# Shaping a minibinder's interface with a PepSY domain

The starting design is an 87-residue minibinder that lays its β-sheet against a PepSY domain-containing protein from Pseudomonadota.

Target sequence: MKHLALILALLASPAWADRADHDRARRALEAGEILPLSEILQAAEAARPGRVIELELERDDGRWIYELELVARDGQLYEMEIDAATGTVLEIEREGDD

Starting binder: SKYTLLDEWQIFLKDEGDEYYMYFAKLKTKDGIVYLEAFPVEMDDKMAKLKFRFFDKKGNFLDSFLKDAKTKDIEEEFKKVLNELLQ

All structures and binding effects described here are computed, and none has been measured.

The binder's first strand runs alongside the target strand containing Leu55 and Leu57. Binder Trp9, Ile11 and Leu13 make hydrophobic contacts there, flanked by salt bridges from binder Asp7 and Asp15 to target Arg51 and Arg24, respectively. Further binder strands cover the target's helices. Each candidate is compared with the baseline, the best design up to that point.

## The binder's first strand

What does Q10K, which adds a positive charge to the first strand, do? Predicted affinity stays about level. The glutamine has no consistent partner, and the lysine only grazes target Leu55. The binder shifts and its Phe12 gains a backbone hydrogen bond with target Leu57, but the starting design remains the baseline.

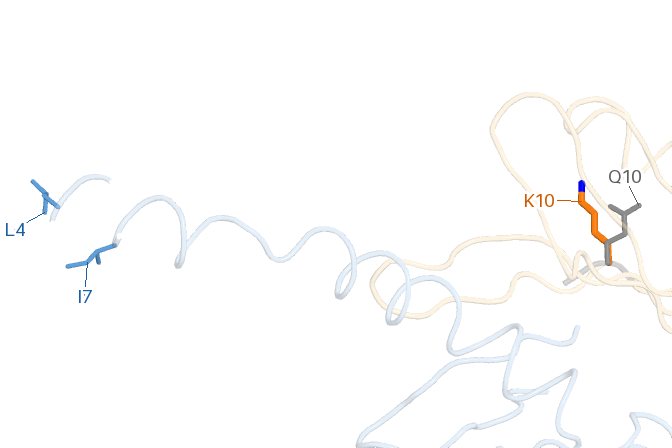
Q10K near target Leu4 and Ile7, with the old side chain gray, the new one orange and target residues blue. Dashes in these pictures mark polar contacts in a single prediction; only those that persist from model to model count as bonds in the text.

How does F12L, a smaller hydrophobe on the same strand, fare? Predicted affinity rises, and this candidate becomes the baseline. Binder Phe12 rests on target Ile7, whereas the leucine, in a shifted pose, lies against target Glu56 and pairs its backbone with Leu57. Q10K gains that bond without benefit, so side-chain fit probably contributes.

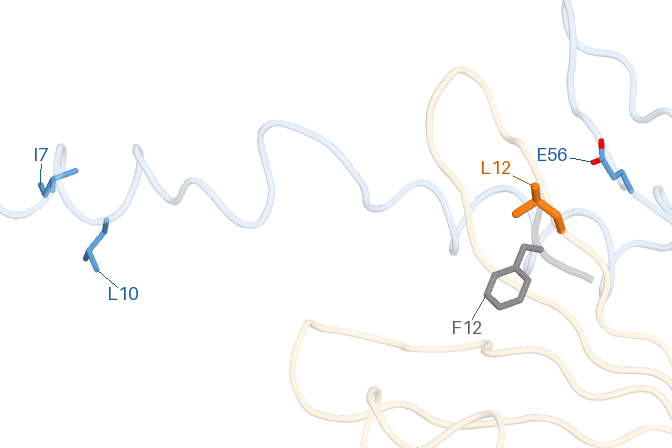
F12L with target Ile7, Leu10 and Glu56.

Does W9I, another reduction in size, help or hurt? Predicted affinity falls, so Trp9 stays. Its indole spans target Leu37, Leu41 and Leu55, and it hydrogen-bonds to the backbone of target Val52. Isoleucine scarcely reaches Val52, and the binder moves, losing the backbone pairing at its Leu12. The broad ring appears to hold the strand in place.

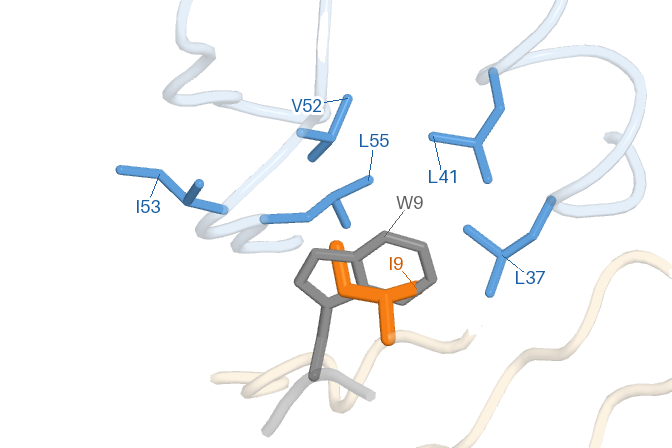
W9I among target Leu37, Leu41, Val52 and Leu55.

What comes of lengthening an acidic side chain with D7E? Predicted affinity hardly moves, and the baseline stands. Both acids form a salt bridge with target Arg51, which seems to accept either length.

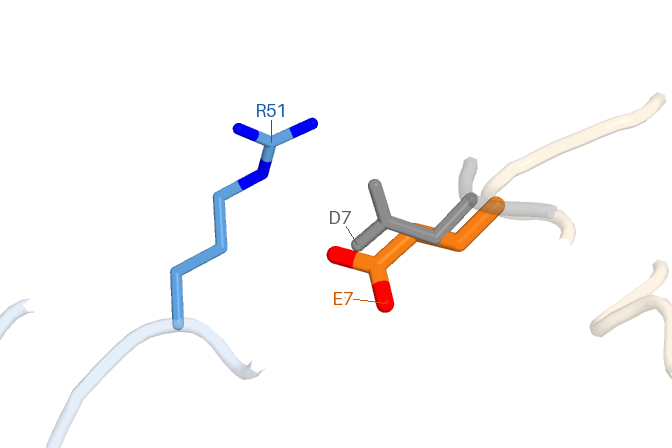
D7E beside target Arg51.

What if D15K reverses the charge at the strand's far end? Predicted affinity falls steeply, and the candidate is dropped. Binder Asp15 nestles against target Arg24, Arg59 and Trp64, forming a salt bridge with Arg24. The lysine variant cannot be placed reliably, so its contacts are unknown, though repulsion from the arginines is a plausible cause.

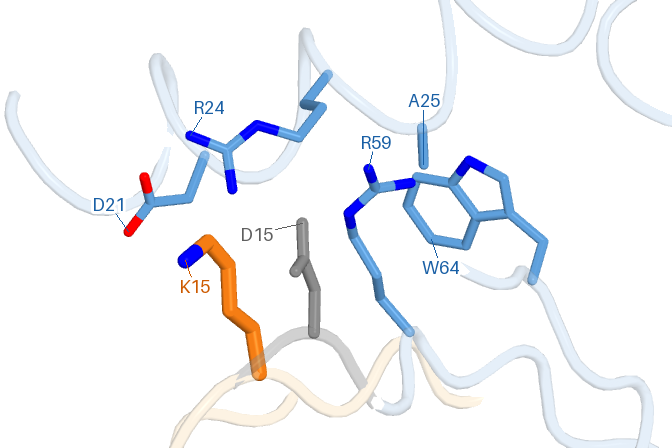
D15K with target Asp21, Arg24, Arg59 and Trp64.

How does the same strand take I11S/D15Y? There is a large fall in predicted affinity, and neither substitution is kept. In the baseline, binder Ile11 touches target Leu37, Leu55 and Glu56; this candidate has no dependable bound structure. Serine offers less hydrophobic surface and tyrosine removes the charge facing target Arg24, but their effects cannot be separated.

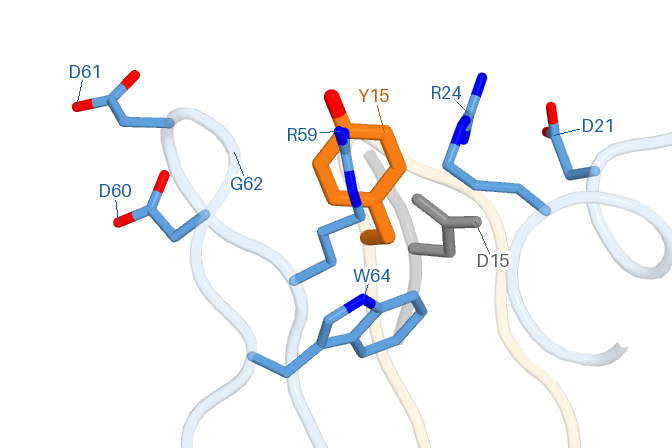
D15Y, laid onto the baseline's pose, near target Arg24, Arg59 and Trp64.

## The sheet facing the target's helices

What happens when Y20F removes a hydroxyl from the second strand? Predicted affinity rises sharply, making this the new baseline. Binder Tyr20 leans on target His22, while phenylalanine settles against Ala25, Arg26 and Leu29 of the same helix. Without a hydroxyl to satisfy, the ring probably suits this largely nonpolar surface better. Binder Asp18 also gains a salt bridge with target Arg26.

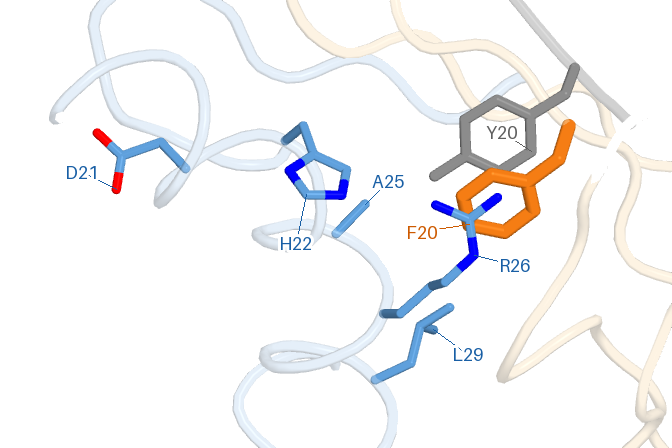
Y20F against target His22, Ala25, Arg26 and Leu29.

And if F24W enlarges a ring further along that strand? Predicted affinity falls, and the baseline is unchanged. Binder Phe24 contacts target Leu37, and tryptophan adds target Pro36, but binder Lys57 loses its backbone hydrogen bond to target Ser38. The extra bulk may crowd this part of the interface.

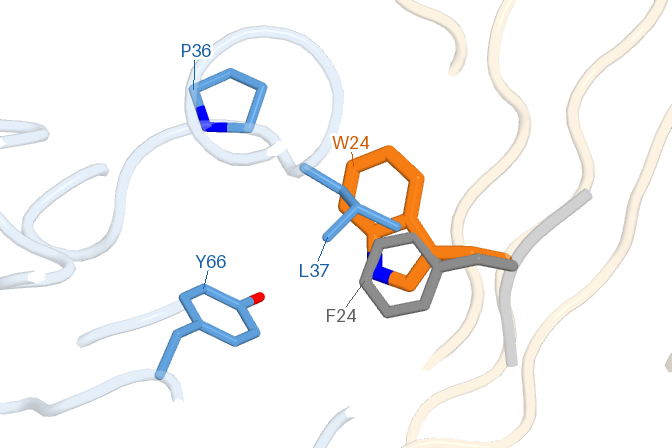
F24W with target Pro36, Leu37 and Tyr66.

Where does F39L, on the third strand, lead? It brings a fall in predicted affinity and is set aside. Binder Phe39 covers target Leu29 and Glu30, whereas leucine meets Arg26 and Leu29. Binder Phe20 loses its hold on those same two target residues, suggesting that the substitution disturbs its neighbor's packing.

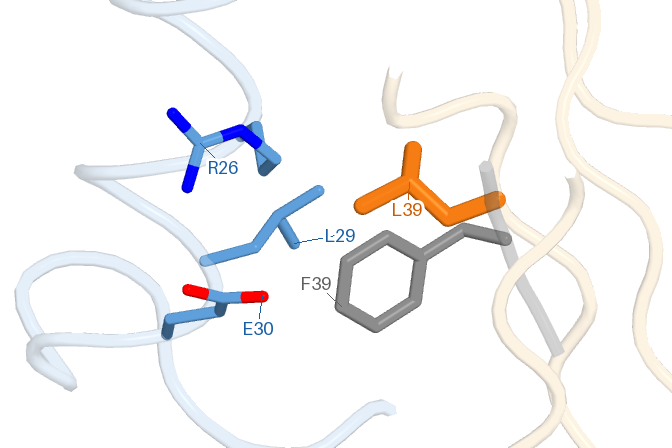
F39L beside target Arg26, Leu29 and Glu30.

What about L66Y, out on the fifth strand? Predicted affinity falls, so leucine is retained. Binder Leu66 has no lasting contact with the target, and tyrosine merely brushes target Glu30. The bond from binder Lys57 to target Ser38 disappears, but the local contacts offer little explanation.

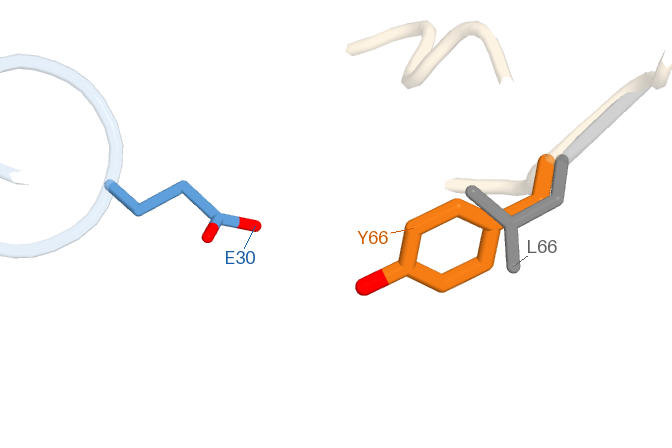
L66Y near target Glu30.

How does F55I, trading a fourth-strand ring for a branched chain, compare? Predicted affinity falls a long way, and Phe55 stays. Both side chains sit against target Pro36, so the contacts do not explain the loss. Aromatic faces often stack well on proline, an interaction that isoleucine may fail to replace.

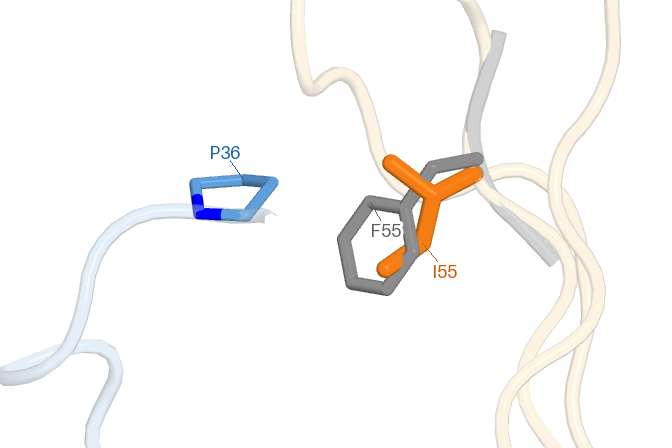
F55I next to target Pro36.

What follows when K57L removes a charge from a binder loop? Predicted affinity is essentially unchanged, as is the baseline. Either residue hydrogen-bonds to target Ser38 and Gln42 through its backbone, which probably explains why the side chain matters little.

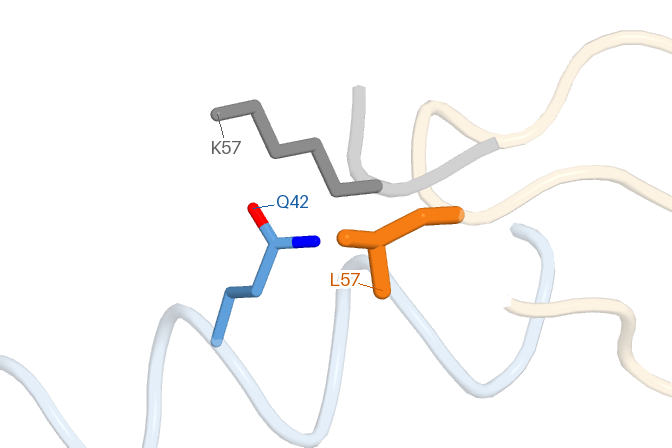
K57L near target Gln42.

## The center of the sheet and its margins

What results from shrinking side chains on the first and second strands with L13V/F24G? Predicted affinity rises, and both substitutions enter the baseline. Binder Leu13 touches target Ala25, Leu57 and Trp64, while valine keeps only Leu57; binder Gly24 all but gives up the ring's contact with target Leu37. Meanwhile, binder Lys14 gains a salt bridge with target Glu58, and binder Glu37 hydrogen-bonds to the backbone of target Leu37. Less bulk may let the sheet seat better, though neither substitution can be credited alone.

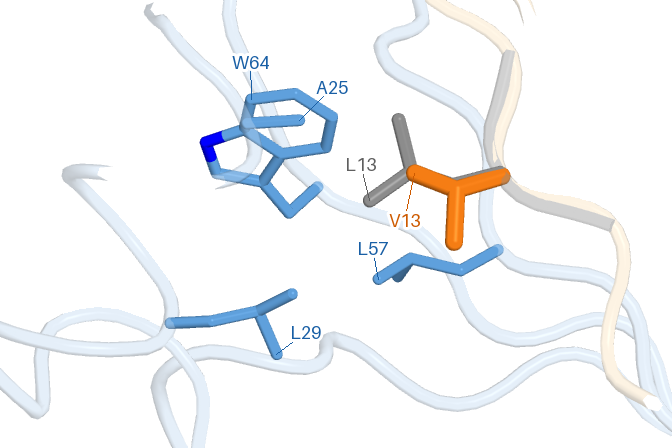
L13V among target Ala25, Leu29, Leu57 and Trp64.

What does E16D do in the loop after the first strand? Predicted affinity holds steady, and Glu16 is kept. Glutamate forms a salt bridge with target Arg24 but also lies near the negative target Asp21. The shorter aspartate only skims Arg24, so lost attraction and relieved repulsion may cancel.

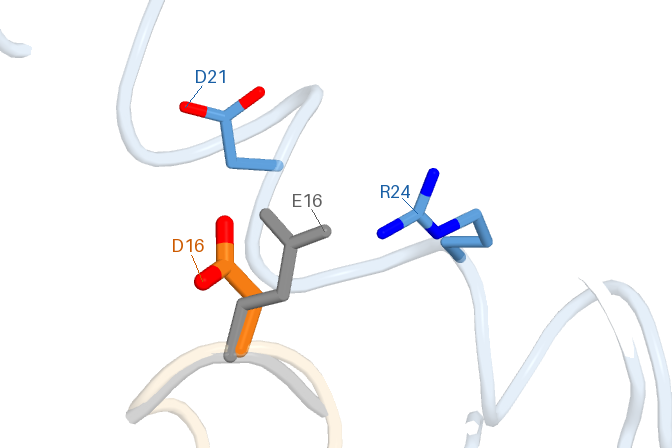
E16D with target Asp21 and Arg24.

How does the fourth strand respond to D56Y? Predicted affinity falls, and the candidate is not carried forward. Binder Asp56 lightly touches target Ser38, while tyrosine finds no regular partner. The pose changes, bringing the binder against the target's N-terminal segment and parting binder Ile11 from target Leu37. The local contacts do not show why.

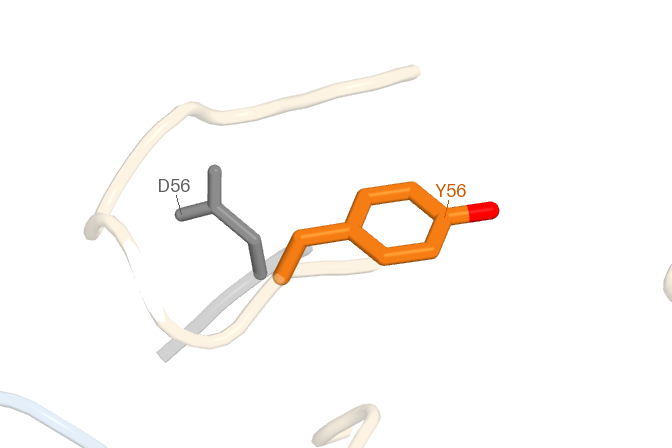
D56Y, with the old binder laid onto the new pose and no target residue near enough to draw.

And what of D18T, which removes a charge from the second strand? Predicted affinity remains much the same, leaving the baseline in place. Binder Asp18 rests against target His22 and hydrogen-bonds to it, whereas threonine makes only glancing contact with target Asp21 and His22. That hydrogen bond seems to contribute little.

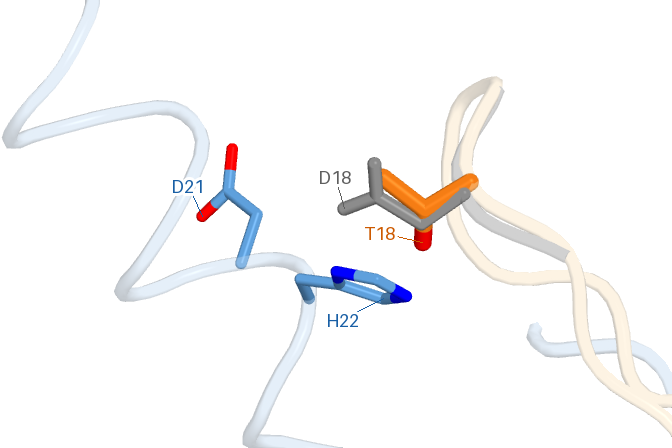
D18T beside target Asp21 and His22.

## The interface as a whole

The best design carries F12L/L13V/Y20F/F24G. Its predicted affinity is far above that of the starting design, and its interface is modelled with confidence.

Final binder: SKYTLLDEWQILVKDEGDEFYMYGAKLKTKDGIVYLEAFPVEMDDKMAKLKFRFFDKKGNFLDSFLKDAKTKDIEEEFKKVLNELLQ

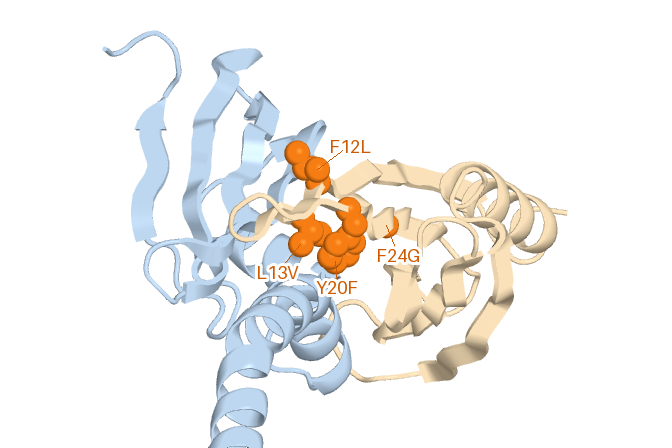
The final complex, with the target pale blue, the binder pale orange and side chains that differ from the start as orange spheres.

The predictions favor a binder strand that pairs with the target's backbone at Leu57 and Arg59. Along it, they favor tryptophan at binder position 9 to cover the target's leucines, leucine over phenylalanine at 12, and an acid at 15 between target Arg24 and Arg59. Binder Ile11 supplies hydrophobic packing, although its contribution is never isolated.

Across the rest of the sheet, they favor phenylalanine at binder positions 20 and 39, around target Leu29, and at 55, against target Pro36. Smaller residues at binder positions 13 and 24 are favored as a pair, while 7, 10, 16, 18 and 57 tolerate the alternatives tried.

For predicted affinity, the binder changes to avoid are a positive charge at 15, a ring hydroxyl at 20, aliphatic replacements for the rings at 9, 39 and 55, tryptophan at 24, and tyrosine at 56 or 66.